How does a protein grip a patch of loops in which some residues offer little besides backbone? On this acetyltransferase from Paracoccaceae, glycines and prolines lie among greasy and charged side chains. A binder has to cover the nonpolar parts while replacing the water it strips from the polar ones.

The target sequence: MLRLFRAKIGRQVHIYPTVRITIPWNLKIGEFAAVGDRAILYALGTITIGARATVSQGAHICAGTHDLTDPARPLLKPPILIGEDAWVCADAFVGPGVTIGAGAILGARGVTMRDLPPGTRAAGNPARIIKGKQK

The starting binder, a nanobody: QVQLVESGGGLVQPGGSLRLSCAASGFIEKFYSENWYRQVPGQGLEWVTSILYSGTISYADSVKGRFTVSRDNPKSTVSLQMNSLKPEDTGVYYCMAVESGPDFEDHWGQGTQVTVSS

Both chains are numbered sequentially, with no antibody numbering scheme. Every structure and change in binding described here is computed, and none is measured. Each trial edits the running best, initially the starting nanobody, and is compared with it.

Is p.Ser33Ala + p.Asp106Glu predicted to enhance affinity, reduce it or leave it alone?

Result: affinity-reducing in the model, so the starting design stays. In CDR1, Ser33 hydrogen-bonds to the backbone of target Gly119; alanine keeps the touch but has no hydroxyl for the bond. In CDR3, Glu106 preserves aspartate's salt bridge to target Arg121, although binder Phe104 loses its backbone hydrogen bond to that arginine. Either lost bond could contribute.

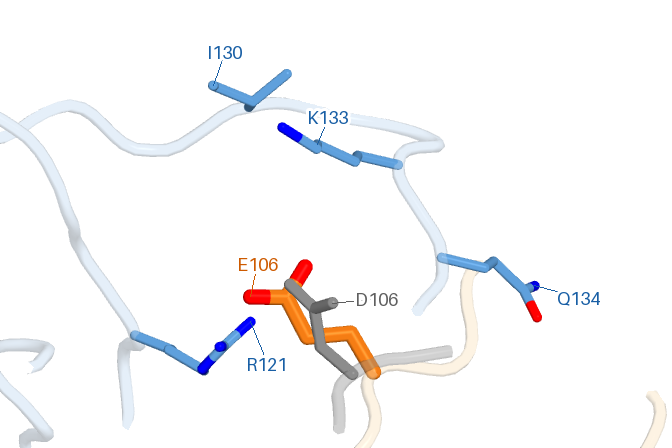
The p.Asp106Glu edit near target Arg121 and Ile130, with the old side chain gray, the new one orange and target residues blue. The close-ups each come from a single predicted structure, whose polar contacts are dashed; some don't hold up in repeat predictions, and the text doesn't count them.

What would you expect from p.Ser50Asp + p.Leu52Val + p.Glu105Gln?

Result: expect much weaker binding, with no reliably modelled complex, so the edits are dropped. In CDR2, Ser50 bonds to the backbone of target Pro118, and Leu52 covers target Ala102 and Gly103. Aspartate would put a charge near a backbone carbonyl, and valine has less reach. Glutamine also removes the charge that pairs binder Glu105 with target Lys135.

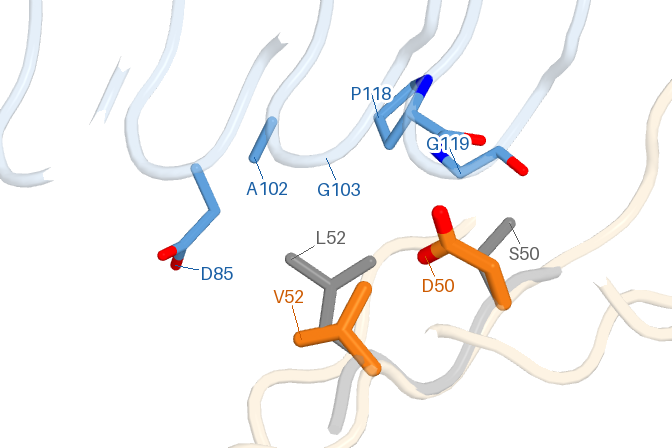
The p.Leu52Val and p.Ser50Asp edits, overlaid on the earlier pose, near target Ala102, Gly103 and Pro118.

With p.Ser50Ala + p.Phe104Val + p.Asp106Thr, would the binder hold on more firmly?

Result: no, less firmly by prediction, and the running best stands. Ala50 only grazes target Pro118, without the hydrogen bond, and Thr106 rests against target Arg121 with no salt bridge. Val104 still covers target Trp87 and Ile105, as phenylalanine did. The polar losses seem to outweigh new contacts from the binder's framework residues Leu45 and Trp108.

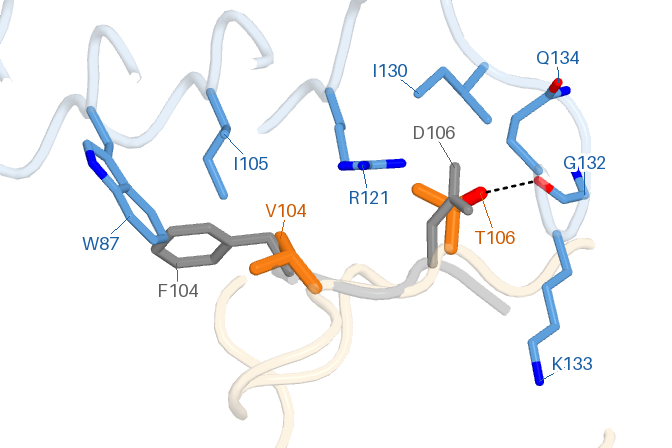
The p.Phe104Val and p.Asp106Thr edits beside target Trp87, Ile105 and Arg121.

Does p.Ile28Thr + p.Ser33Tyr + p.Tyr53Ser weaken or strengthen predicted binding?

Result: it weakens it greatly, leaving no dependable pose, and is discarded. Binder Ile28 has no steady contact to lose, but Tyr53 lies against target Asp85 and hydrogen-bonds to it, which the shorter serine may not manage. A tyrosine ring may also be too bulky where Ser33 meets target Gly119.

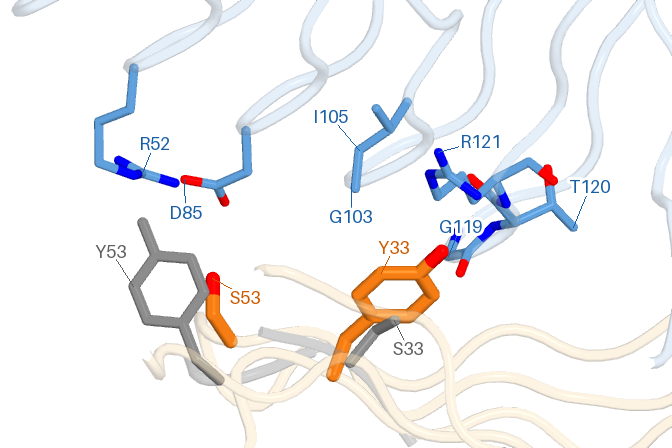
The p.Ser33Tyr and p.Tyr53Ser edits, overlaid on the earlier pose, near target Asp85 and Gly119.

Statement: p.Tyr32Arg + p.Asn35Pro would impair recognition of the target. True?

Result: not true; predicted recognition improves, and this becomes the running best. In CDR1, Arg32 keeps tyrosine's hydrogen bond to the backbone of target Asp85 and adds one to that of Gly103, while still lying against Ile105. Arginine's spread of hydrogen donors suits exposed carbonyls, making it the likelier contributor. The gain comes despite Pro35 giving up asparagine's bond to target Gly119, and binder Trp47 and Tyr53 losing theirs to target Pro118 and Asp85.

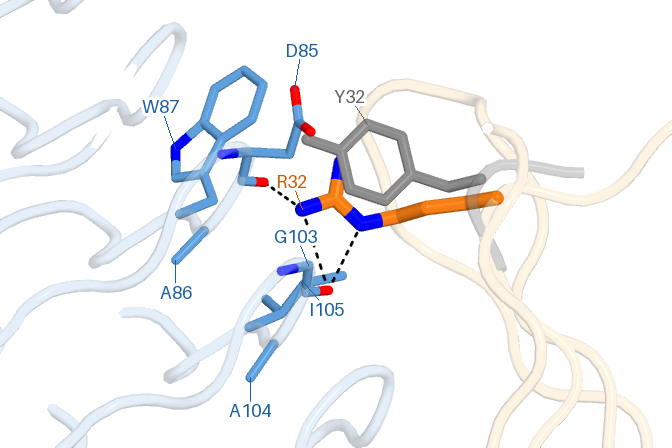
The p.Tyr32Arg edit among target Asp85, Gly103 and Ile105.

How would you categorise the effect of p.Ile28Thr + p.Ser58Phe + p.Val98Leu + p.Gly101Thr on affinity?

Result: affinity-enhancing as computed, and all four edits carry forward. In CDR2, Phe58 extends serine's contact with target Pro118 to Ala102. In CDR3, Leu98 settles against target Ile105 and Arg121, where valine only brushed the surface. Neither new threonine makes a steady contact, so fuller nonpolar coverage is the plausible explanation, though no edit is tested alone.

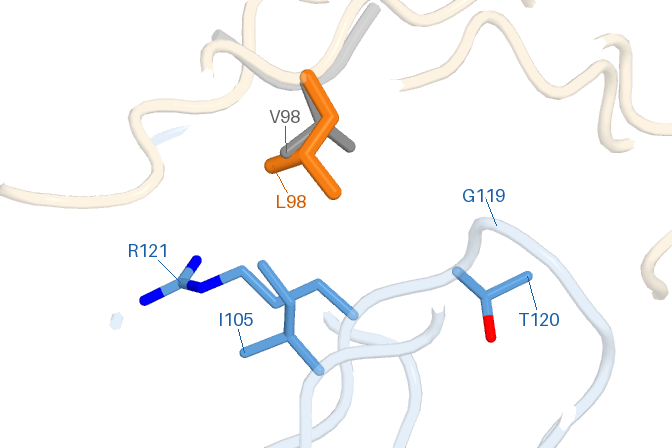
The p.Val98Leu edit beside target Ile105 and Arg121.

What should happen if p.Ser50Ile + p.Phe58Ser + p.Thr101Ser is applied?

Result: expect far weaker binding; the model cannot place this variant with confidence, and it is set aside. Ile50 cannot make serine's side-chain hydrogen bond to target Pro118, and Ser58 removes the ring covering Pro118 and Ala102. Both disturb the same patch, whereas binder Thr101 has no steady contact at stake.

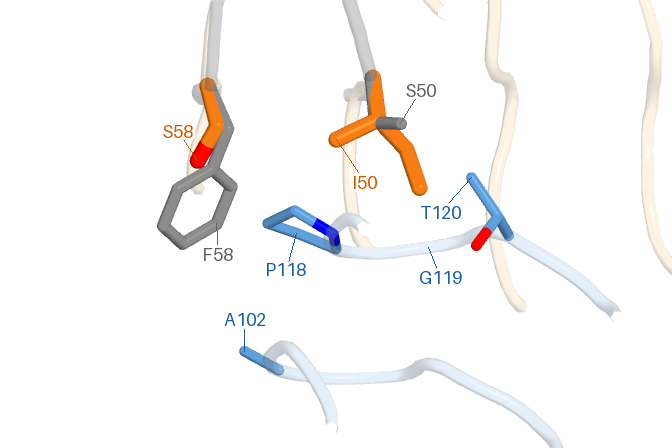
The p.Ser50Ile and p.Phe58Ser edits, overlaid on the earlier pose, near target Ala102 and Pro118.

Had the binder carried p.Arg32Lys + p.Phe58Leu + p.Phe104Pro, would its grip be firmer?

Result: no, the predicted grip is looser, and the running best is unchanged. Lys32 keeps the charge and the bond to target Asp85 but loses the bond to Gly103, suggesting that arginine's shape matters. Leu58 reaches target Pro118 but not Ala102. Pro104 retains the contacts with target Trp87 and Ile105 and makes a backbone bond to Arg121, so it looks less responsible.

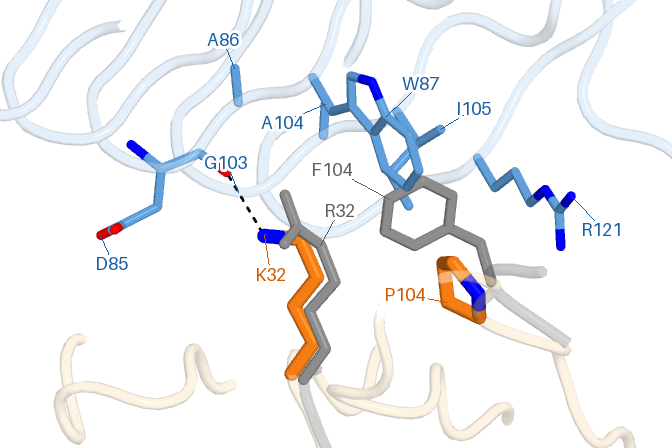
The p.Arg32Lys and p.Phe104Pro edits near target Asp85, Trp87, Gly103 and Ile105.

Is binding strengthened or weakened by p.Ser50Val + p.Phe58Met?

Result: weakened, the model says, so neither edit is kept. Val50 trades the hydrogen bond to target Pro118 for nonpolar contact, and Met58 touches Pro118 while letting go of Ala102. A new hydrogen bond from binder Tyr37 to target Thr120 apparently does not compensate.

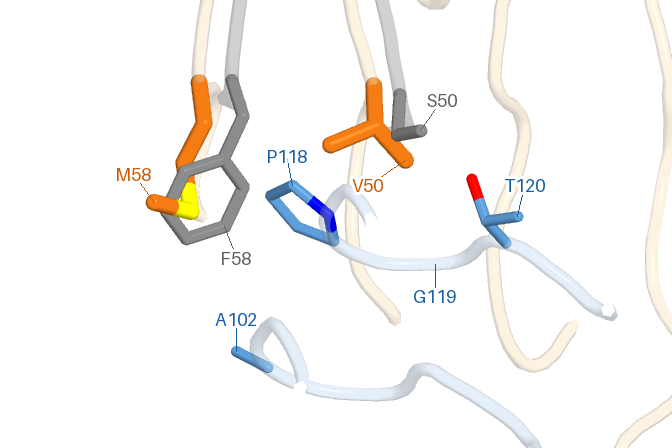
The p.Ser50Val and p.Phe58Met edits beside target Ala102 and Pro118.

True or false: p.Arg32Tyr + p.Leu98Gly + p.Asp106Leu would impair recognition?

Result: true, and severely so in prediction; no trustworthy pose emerges and the variant is dropped. Tyr32 reverts to a residue that earlier lacked the bond to target Gly103. Gly98 removes the side chain lying on target Ile105 and Arg121, and Leu106 cannot form the salt bridge. Arg121 would thus lose both nonpolar cover and its charge partner.

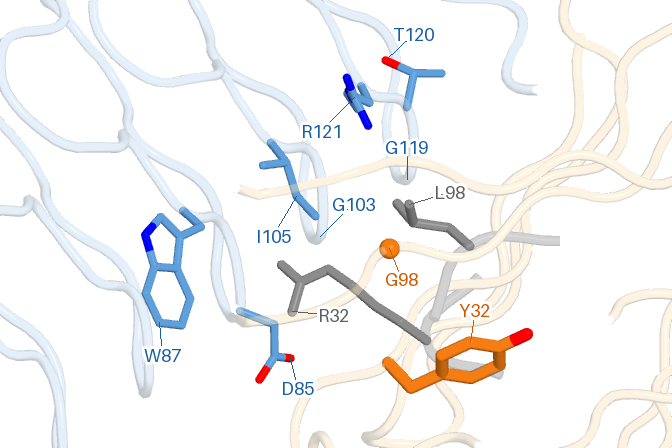
The p.Arg32Tyr and p.Leu98Gly edits near target Asp85, Gly103, Ile105 and Arg121.

Where does p.Ser33Tyr + p.Phe104Ala belong: affinity-enhancing, affinity-reducing or affinity-neutral?

Result: strongly affinity-reducing by computation, with no credible complex, so the running best holds. Ala104 offers target Trp87 and Ile105 much less surface than phenylalanine. Tyr33 again replaces the small serine bonded to target Gly119. Both variants carrying it fare very poorly, which suggests crowding, though each has other edits.

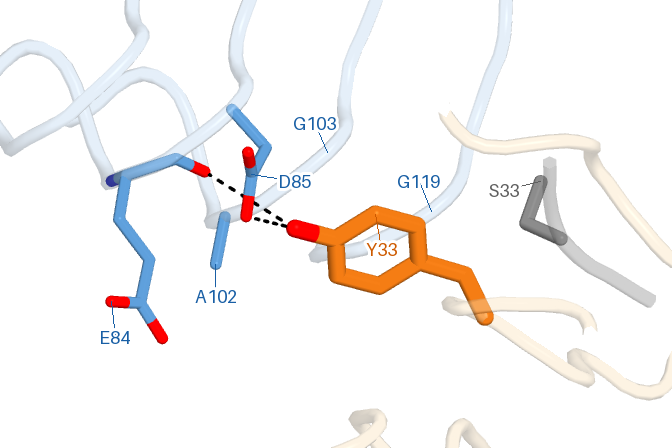
The p.Ser33Tyr edit near target Asp85, Gly103 and Gly119.

What would you anticipate from p.Leu52Phe + p.Phe58Ser?

Result: expect much weaker binding from this pair, which is not retained. Phe52 widens leucine's contact with target Ala102 to include Gly103, Pro118 and Gly119, while Ser58 keeps Pro118 but loses Ala102. The contacts do not explain so large a drop, but a ring at binder position 52 appears to be no substitute for one at 58.

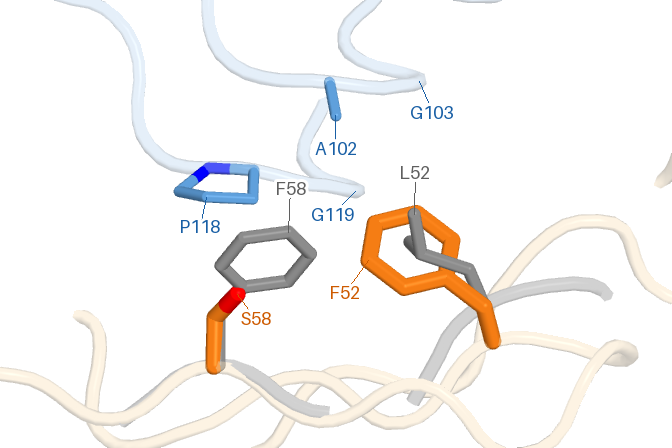
The p.Leu52Phe and p.Phe58Ser edits beside target Ala102, Gly103, Pro118 and Gly119.

Would p.Arg32Lys + p.Leu98Asn + p.Thr101Pro + p.Asp106Asn give a firmer hold?

Result: no, the modelled hold is less firm, and the edits are left behind. Lys32 again misses the bond to target Gly103, both it and Asn98 lose contact with target Ile105, and neutral Asn106 forfeits the salt bridge to Arg121. In return, Asn98 bonds to the backbone of target Gly119 and Pro101 meets target Trp87, seemingly too little.

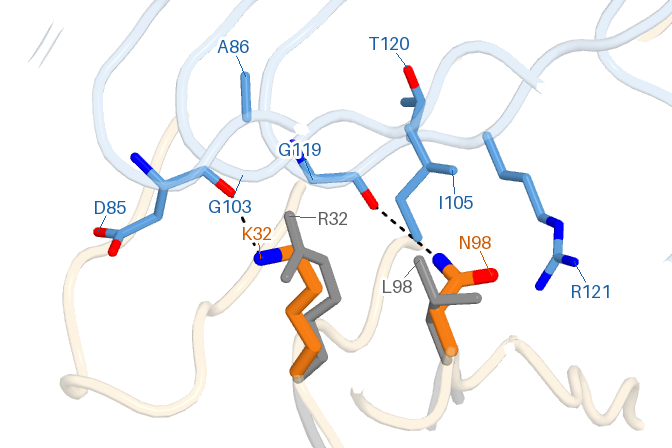
The p.Arg32Lys and p.Leu98Asn edits near target Gly103, Ile105, Gly119 and Arg121.

Does p.Ser33Gly + p.Pro35Gly + p.Ser50Asp + p.Phe58Gln tighten or loosen binding?

Result: it loosens predicted binding sharply, yields no convincing pose and is discarded. The binder loses the serine hydroxyls facing target Pro118 and Gly119, along with the ring over Ala102 and Pro118. Pro35 hardly touches the target, so its replacement sacrifices little direct contact.

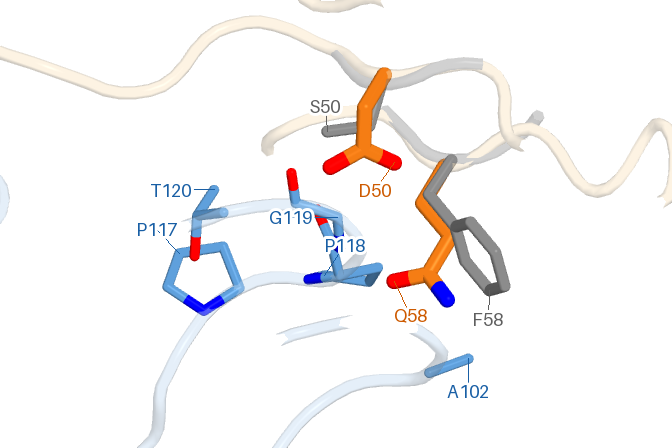
The p.Phe58Gln and p.Ser50Asp edits, overlaid on the earlier pose, near target Ala102, Pro118 and Gly119.

Statement: p.Pro35Gly + p.Ser100Pro + p.Phe104Glu would impair recognition. Is that so?

Result: not so; computed recognition improves, giving a new running best. Gly35 makes no steady contact, and Pro100 only skims target Trp87. Glu104 gives up phenylalanine's contacts with target Trp87 and Ile105 and bonds to Arg121 through its backbone, with no salt bridge. Meanwhile the binder's unedited Pro102 gains contact with target Trp87 and Cys89, and Leu45 with target Ile129. CDR3 may have settled into a better fit, though the edits cannot be credited separately.

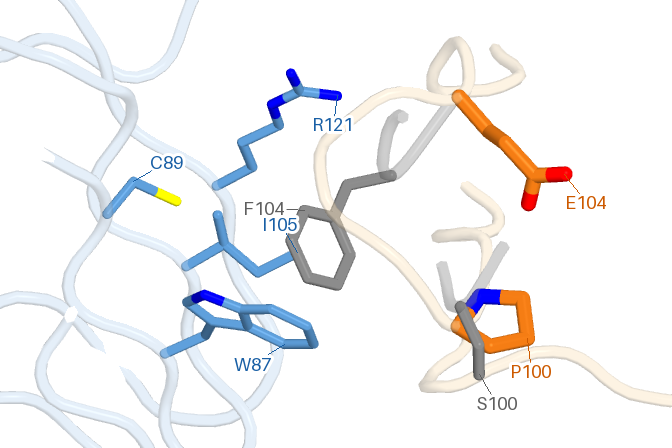
The p.Phe104Glu and p.Ser100Pro edits near target Trp87, Cys89, Ile105 and Arg121.

That design is the overall best, with a confidently modelled interface and predicted binding far better than the start. It carries p.Ile28Thr + p.Tyr32Arg + p.Asn35Gly + p.Ser58Phe + p.Val98Leu + p.Ser100Pro + p.Gly101Thr + p.Phe104Glu.

Its sequence: QVQLVESGGGLVQPGGSLRLSCAASGFTEKFRSEGWYRQVPGQGLEWVTSILYSGTIFYADSVKGRFTVSRDNPKSTVSLQMNSLKPEDTGVYYCMALEPTPDEEDHWGQGTQVTVSS

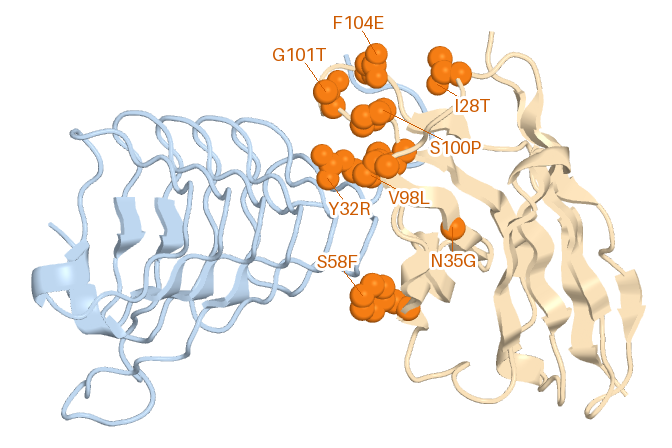
The whole final complex, with the target pale blue, the binder pale orange and side chains that differ from the start as orange spheres.

What does this target want? Since edits always come in groups, the lessons are inferences. The predictions favor hydrogen donors for its exposed backbone: binder Arg32 for target Asp85 and Gly103, and small serines at binder positions 33 and 50 for target Gly119 and Pro118. They also favor an aspartate at binder position 106, paired with target Arg121.

Around these polar anchors, the predictions favor nonpolar cover. Binder Phe58 and Leu52 lie over target Ala102, with the ring also reaching Pro118, and binder Leu98 lies on target Ile105 and Arg121. Target Trp87 can be covered by binder Pro102, so position 104 need not be aromatic. In the framework, Trp47 meets target Pro117, Pro118 and Thr120, while Tyr37, Leu45, Tyr94 and Trp108 together cover target Ile129 and Lys131.

On the binder, the predictions argue against bulk at position 33, charged or greasy replacements at 50, lysine in place of Arg32, shrinking Phe58 or Leu98, and removing the charge at 106.